# Antibody contacts on a DUF6894 family protein from Brevundimonas

The surface covered by this antibody Fv, on a DUF6894 family protein from Brevundimonas, took in one face of a helix, neighbouring strands and a loop rich in acidic residues.

Target sequence: MPRYFFRLRDGEVIRDEDGEDLADNDAACAVALEVFTETIPSRRETLMGGGDYEVMVTNADNGQVYSVTAQGRRF

Starting Fv: VH: EVQLVQSGAEVKKPGESLKISCQAFGYTFSLYKLEWIRQMPGQGLEWIGLIFAIYGNINYNENFKGQATLSADKSSSTAYLQWSSLKASDTAMYFCARIDGFIDDGVINIYWGQGTMVTVSS VL: DVVMTQTPLSLPVTPGEPASISCTSGQSLVDSNGNTYLHWYLQKPGQSPKLLIYKVSNRASGVPDRFSGSGSGTDFTLKISRVEAEDVGVYFCSQKGRNSQTFGQGTKLEIK

Predicted structure:
């Protein structure tokens, strides 16, 4: 199975340095969306303050596979 | 605060099966590895295996393959340990523990459940 | 399986004096990323184990600074600079691999 690496960015960067073996790119994208959904509540202050939050996936060759982002905007 | 609450003590006969639970509170269940460890009376600790629910990964100690089965229910934030065909030598305190998983802020915290005493006797 | 050996297995100590526990492995614990997942736990009487030291030398949250860990490769040490009555219990070292974990036999610390 290919190895994938996940990064969470909220001003700081948090990584899963071990990575995980997943079936394919579609599986990795699904995991990224699940991580994103599960972690949004803890990013409330960042998003309310107009900051960005991103979950990004790379493969074992550092190739970008998927990215999902959120930004809160105040008017 | 992180808390793991395990099911109550069990008394079993040899040959019976076991299913014990570990319910997680205070964190996002699927984003952390949860492992099972047992401690036989007056003895050290044996690692049984772990489950990482977000990936659907399960890893077993080779010594317990075919006997132990790990599972998890994300909707109830509950992990299960099943044990087939118990022997008297399986008498132990069974612990679940949350260890580091996908999300890591650089500080490792490991939280243990209170333990489930399982007694196997004729 | 990586064998973890602790010495001593029994450690009677006078309050206020230092204590030292050794943990050795049958093979190097440095992983392919350069990390060493060697941890120390304290199991007080009637309780679950609690993390004291992670990755050789880092104190877990709430652990007093009288506890320190050191070592590398195959040889590791837990030190208590001044033993207090609350430190009584069994100390375990562990190593964690990617898909495995093994524990030392435990060291029972007692007040003499």

Nothing here rests on a binding measurement: every structure and outcome was predicted. Residues are numbered sequentially along each chain, not by an antibody convention.

The target's helix presented Val31, Glu34, Val35, Glu38 and Thr39, its strands included Phe6, Leu8 and Ile14, and its acidic loop ran from Asp16 to Leu22. Each candidate carried one substitution and was compared with the incumbent, the best design up to that point.

## The helix face and the edges of the site

Heavy-chain Leu31 to Tyr, in CDR-H1, scored far below the starting design. Leucine had rested against Val35 and Glu38 of the target helix, whereas the tyrosine variant could not be placed with confidence. A long, rigid phenol may not have fitted there.

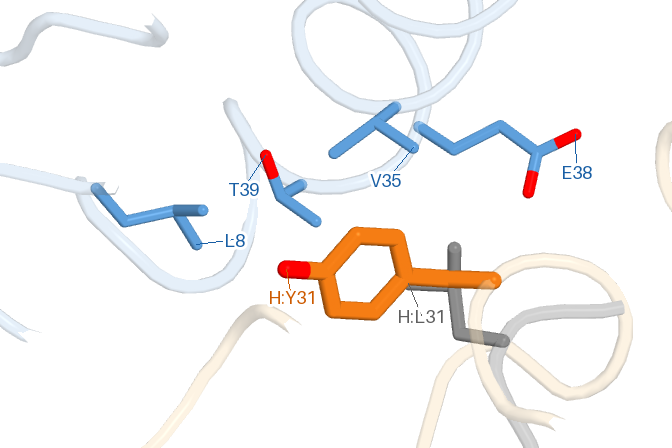
Heavy-chain Leu31 (gray) to Tyr (orange), with target Leu8, Val35, Glu38 and Thr39 in blue. Each close-up shows one of several predicted models, with close polar atoms joined by dashes; the description keeps to bonds found in a majority of the models.

Heavy-chain Ile54 to Trp, in CDR-H2, brought a large predicted loss. Isoleucine had packed against target Glu34 and Val35, and no reliable pose emerged with tryptophan. The indole was probably too bulky so close to the helix.

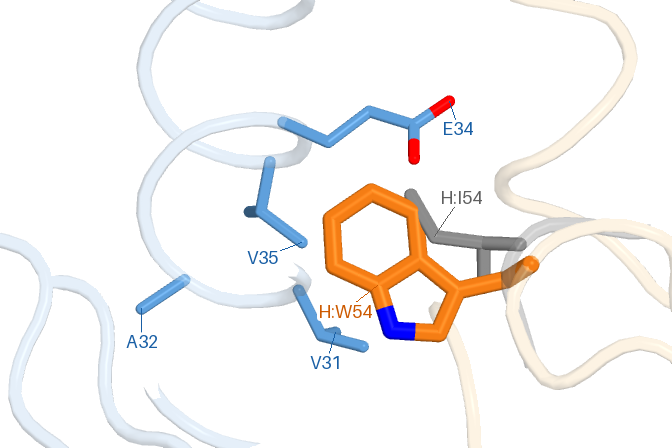
Heavy-chain Ile54 to Trp, overlaid on the earlier pose beside target Val31, Glu34 and Val35.

With light-chain Arg98 to Pro, in CDR-L3, the score was essentially unchanged, and the incumbent stayed. Proline kept the packing on target Arg3 and removed the nearby like charge, but gave up hydrogen bonds to the backbone of target Asp18 and Gly19. Among other shifts, light-chain Asp31 gained a salt bridge to target Arg3, while heavy-chain Lys74 lost its bridge to target Glu34. These effects may have cancelled.

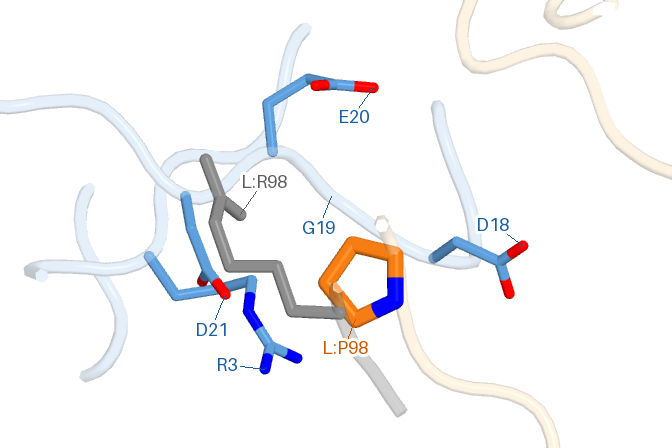
Light-chain Arg98 to Pro near target Arg3, Asp18 and Gly19, with the old binder overlaid on the new pose.

Heavy-chain Tyr55 to Arg, in CDR-H2, made the Fv much less likely to bind, by the model. Tyrosine had lain against target Phe6, Glu20 and Val31 and hydrogen-bonded to Asp16; arginine left the pose uncertain. Despite the acids nearby, this partly hydrophobic spot seemed to suit a ring better than a flexible cation.

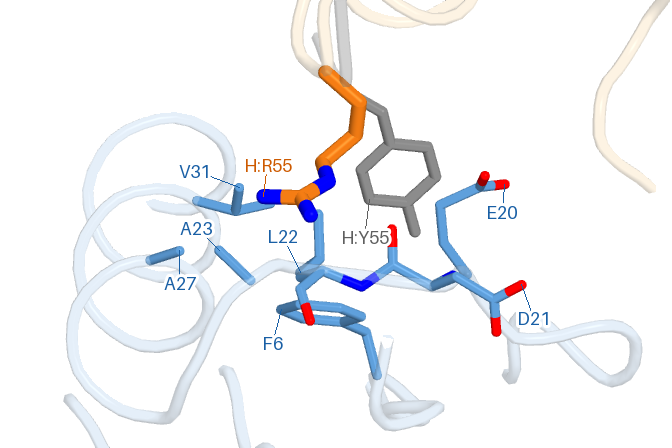
Heavy-chain Tyr55 to Arg, overlaid on the earlier pose among target Phe6, Glu20, Leu22 and Val31.

Heavy-chain Ile103 to Met, in CDR-H3, scored about level with the incumbent and was not kept. Isoleucine had made no consistent contact, while methionine reached target Leu8. The added hydrophobic contact brought no evident benefit.

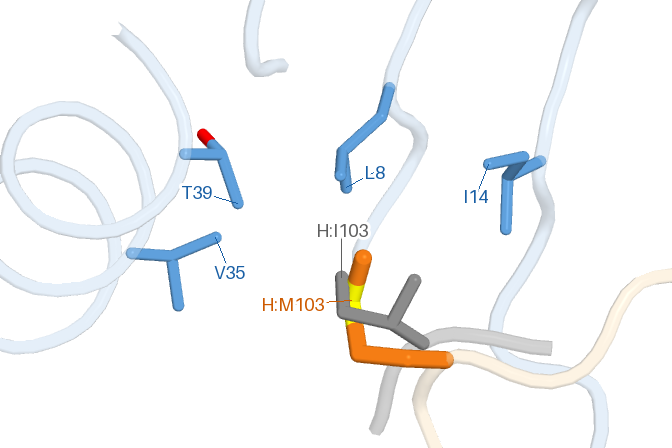
Heavy-chain Ile103 to Met, with target Leu8, Ile14, Val35 and Thr39.

For heavy-chain Leu31 to Phe, predicted affinity was far lower. Leucine's packing on target Val35 and Glu38 again gave way to an unreliable pose. Since phenylalanine fared like tyrosine, the ring was a likelier cause than the hydroxyl.

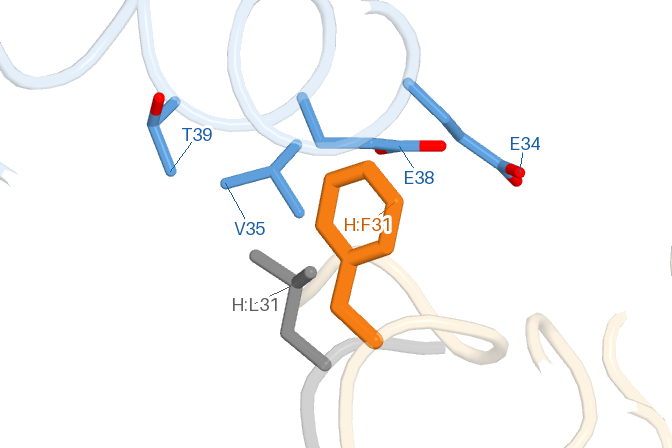
Heavy-chain Leu31 to Phe, overlaid on the earlier pose beside target Glu34, Val35, Glu38 and Thr39.

## The acidic loop and the adjoining hydrophobic patch

Heavy-chain Lys33 to His, in CDR-H1, scored below the incumbent. Lysine had only grazed target Asp18, yet the histidine variant had no dependable placement. Shorter and mostly neutral, histidine presumably offered less attraction to the acidic loop.

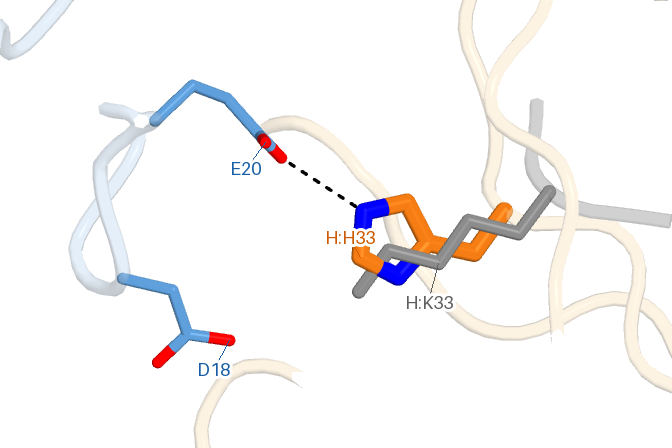
Heavy-chain Lys33 to His, with target Asp18 and Glu20.

Heavy-chain Phe102 to Glu, in CDR-H3, left predicted affinity about the same and was not carried forward. The ring had packed against target Phe6, Leu8, Asp16 and Val35; glutamate merely brushed Glu17, and the binder shifted on the target. The contacts did not explain why losing that packing cost so little.

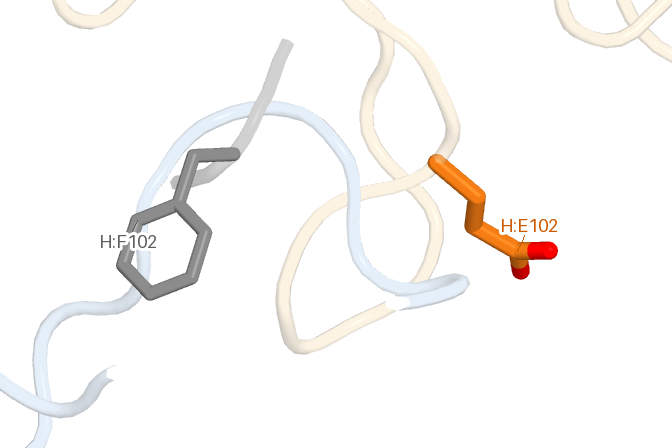
Heavy-chain Phe102 to Glu, with the old binder overlaid on the new pose.

Heavy-chain Ile54 to Arg gave a predicted loss. Arginine might in principle have paired with the helix glutamates, but no trustworthy pose replaced isoleucine's fit against target Glu34 and Val35. Together with the tryptophan result, this suggested a preference for a compact aliphatic side chain.

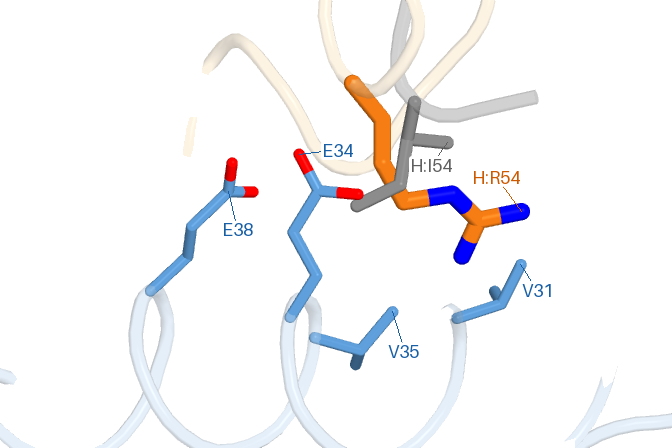
Heavy-chain Ile54 to Arg, with target Val31, Glu34, Val35 and Glu38.

The candidate with heavy-chain Phe52 to Leu, in CDR-H2, was less likely to bind, by the model. Phenylalanine had made only glancing contact with target Glu20, yet the pose became uncertain without it. The ring may have supported its own loop, though the contacts could not establish that.

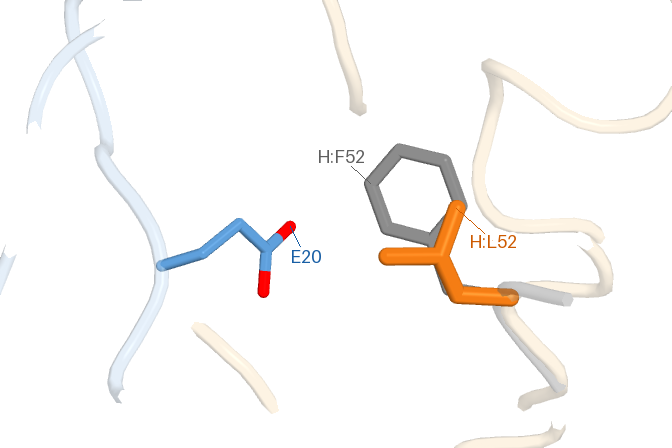
Heavy-chain Phe52 to Leu, with target Glu20.

Heavy-chain Tyr55 to Phe scored above the starting design and became the incumbent. The ring stayed against target Phe6, Glu20 and Val31, while the hydrogen bond to Asp16 disappeared. That bond may not have repaid the cost of stripping water from the hydroxyl. Elsewhere, heavy-chain Phe102 exchanged target Phe6 for Ile14 and Arg15, heavy-chain Ile103 reached target Glu17, and heavy-chain Leu31 lost touch with target Val35, so some resettling could also have contributed.

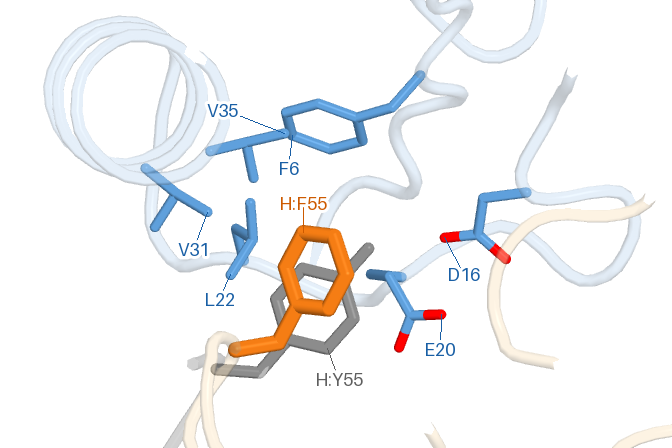
Heavy-chain Tyr55 to Phe, with target Phe6, Asp16, Glu20 and Val31.

Light-chain Asp31 to Arg, in CDR-L1, lowered predicted affinity relative to the new incumbent. Aspartate had had no stable partner on the target, whereas arginine formed a salt bridge with Asp18. Heavy-chain Phe102 also regained target Phe6. These apparently favorable contacts left the loss unexplained.

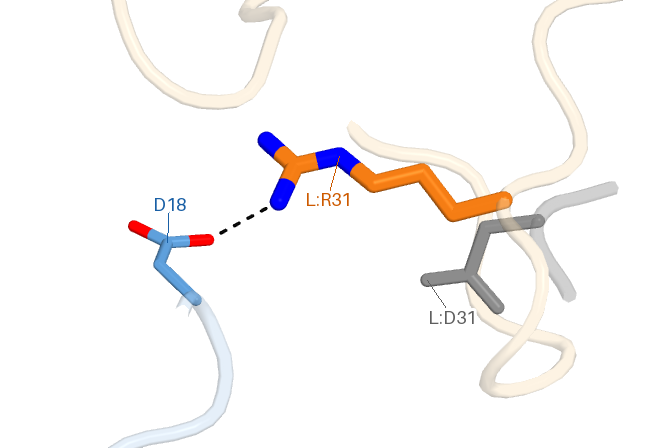
Light-chain Asp31 to Arg, with target Asp18.

## CDR-H3 along the target's strands

Heavy-chain Asp105 to Asn produced a predicted loss. Aspartate had not consistently touched the target, and asparagine only skimmed Ile14 and Arg15. Heavy-chain Phe102 lost its packing on those same residues, and heavy-chain Lys33 lost a salt bridge to target Asp18. The aspartate may therefore have helped to position CDR-H3.

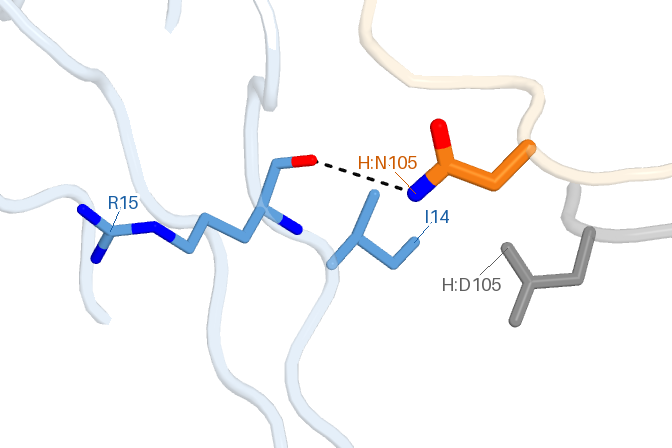
Heavy-chain Asp105 to Asn near target Ile14 and Arg15, with the old binder overlaid on the new pose.

With heavy-chain Asp104 to Lys, predicted affinity was higher, and the substitution joined Phe55 in the incumbent. Aspartate had packed on target Ile14 with its negative charge close to Glu12. Lysine lay against both residues and formed a salt bridge with Glu12. Turning repulsion into attraction probably explained the gain, even though heavy-chain Phe102 parted from target Ile14.

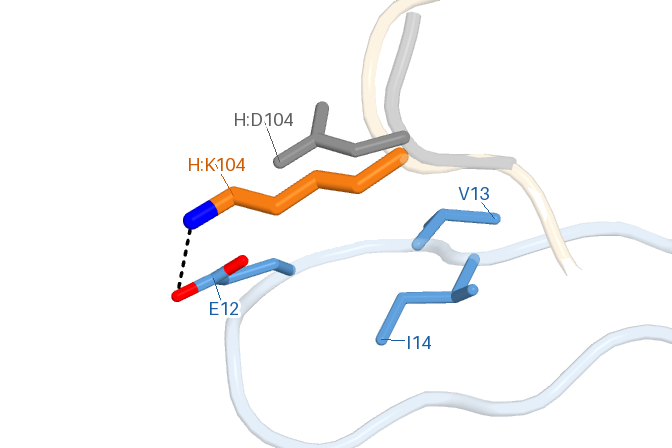
Heavy-chain Asp104 to Lys, with target Glu12, Val13 and Ile14.

Heavy-chain Gly101 to Ser scored below that incumbent. Both residues made only marginal contact with target Arg15, Asp16 and Glu17, and heavy-chain Phe55 gained packing on target Leu22. The contacts offered no cause; perhaps the loop needed glycine's backbone freedom.

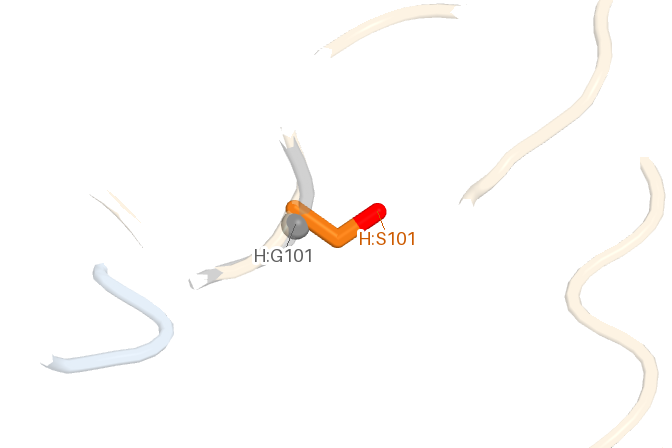
Heavy-chain Gly101 to Ser, with no target residue near enough to be drawn.

Heavy-chain Phe102 to Trp made binding less likely, by the model. Tryptophan retained target Leu8, Asp16 and Val35 and added Phe6, while heavy-chain Phe55 also came against target Asp16. Because glutamate had been tolerated here in an earlier background, the problem may have been accommodating the larger indole rather than any strict need for phenylalanine.

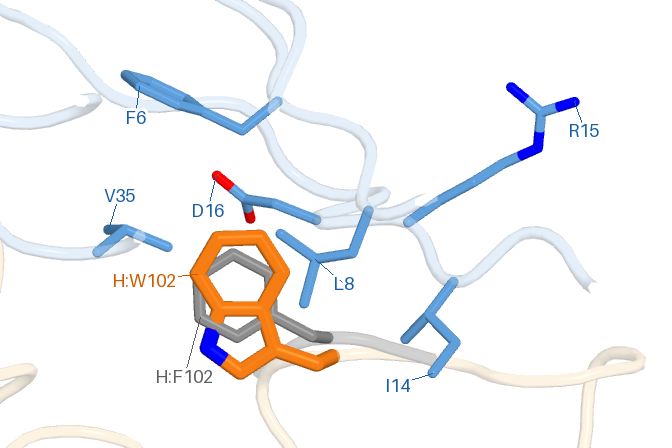
Heavy-chain Phe102 to Trp, with target Phe6, Leu8, Asp16 and Val35.

## CDR-H2 beside the acidic loop

Heavy-chain Asn57 to Arg brought a predicted gain and was kept. Asparagine had hydrogen-bonded to target Glu20; arginine packed against it and formed salt bridges with Asp18 and Glu20. Its reach and positive charge plausibly suited these clustered carboxylates. Heavy-chain Phe55 also gained target Val35 and heavy-chain Phe102 recovered target Ile14, while heavy-chain Phe52 lost its packing on target Glu20.

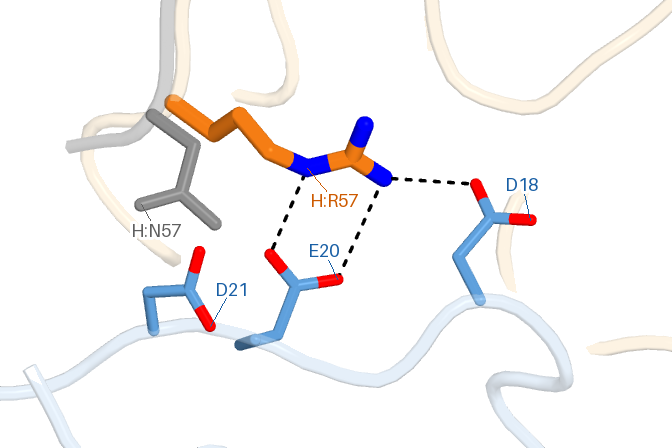
Heavy-chain Asn57 to Arg, with target Asp18, Glu20 and Asp21.

## The interface as a whole

The best design combined heavy-chain Tyr55 to Phe, Asp104 to Lys and Asn57 to Arg. It scored far above the start, and its interface was predicted with confidence.

Final Fv: VH: EVQLVQSGAEVKKPGESLKISCQAFGYTFSLYKLEWIRQMPGQGLEWIGLIFAIFGRINYNENFKGQATLSADKSSSTAYLQWSSLKASDTAMYFCARIDGFIKDGVINIYWGQGTMVTVSS VL: DVVMTQTPLSLPVTPGEPASISCTSGQSLVDSNGNTYLHWYLQKPGQSPKLLIYKVSNRASGVPDRFSGSGSGTDFTLKISRVEAEDVGVYFCSQKGRNSQTFGQGTKLEIK

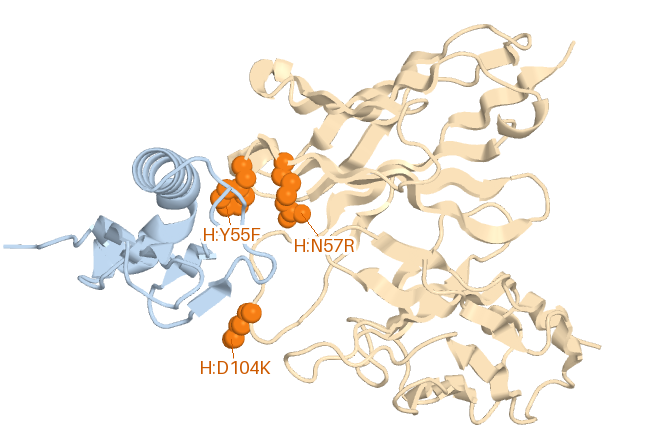
The final complex, with the target pale blue, the binder pale orange and the side chains that differ from the start as orange spheres.

On the helix and hydrophobic patch, the predictions favored nonpolar side chains of matching size. Heavy-chain Leu31 covered target Glu38 and Thr39, heavy-chain Ile54 covered target Glu34 and Val35, and the plain ring of heavy-chain Phe55 sat among target Phe6, Glu20, Val31 and Val35. Heavy-chain Phe102 spanned strands and helix, although it was not shown to be essential.

Around that centre, they favored long cations facing particular target acids: heavy-chain Lys33 at Asp18, Arg57 at Asp18 and Glu20, and Lys104 at Glu12. Heavy-chain framework Lys74 paired with target Glu34, and light-chain Tyr37 hydrogen-bonded to target Glu17, but neither was varied. Heavy-chain Ile103 and light-chain Arg98 hydrogen-bonded to the target's backbone, though each had tolerated a replacement.

The predictions argued against aromatics at heavy-chain position 31, tryptophan at 54 or 102, and arginine at 54 or 55. They also favored keeping heavy-chain Phe52, Gly101 and Asp105 despite their sparse contacts. Making the binder more positive was not enough by itself: light-chain Arg31 formed a salt bridge and was still inferior by the score.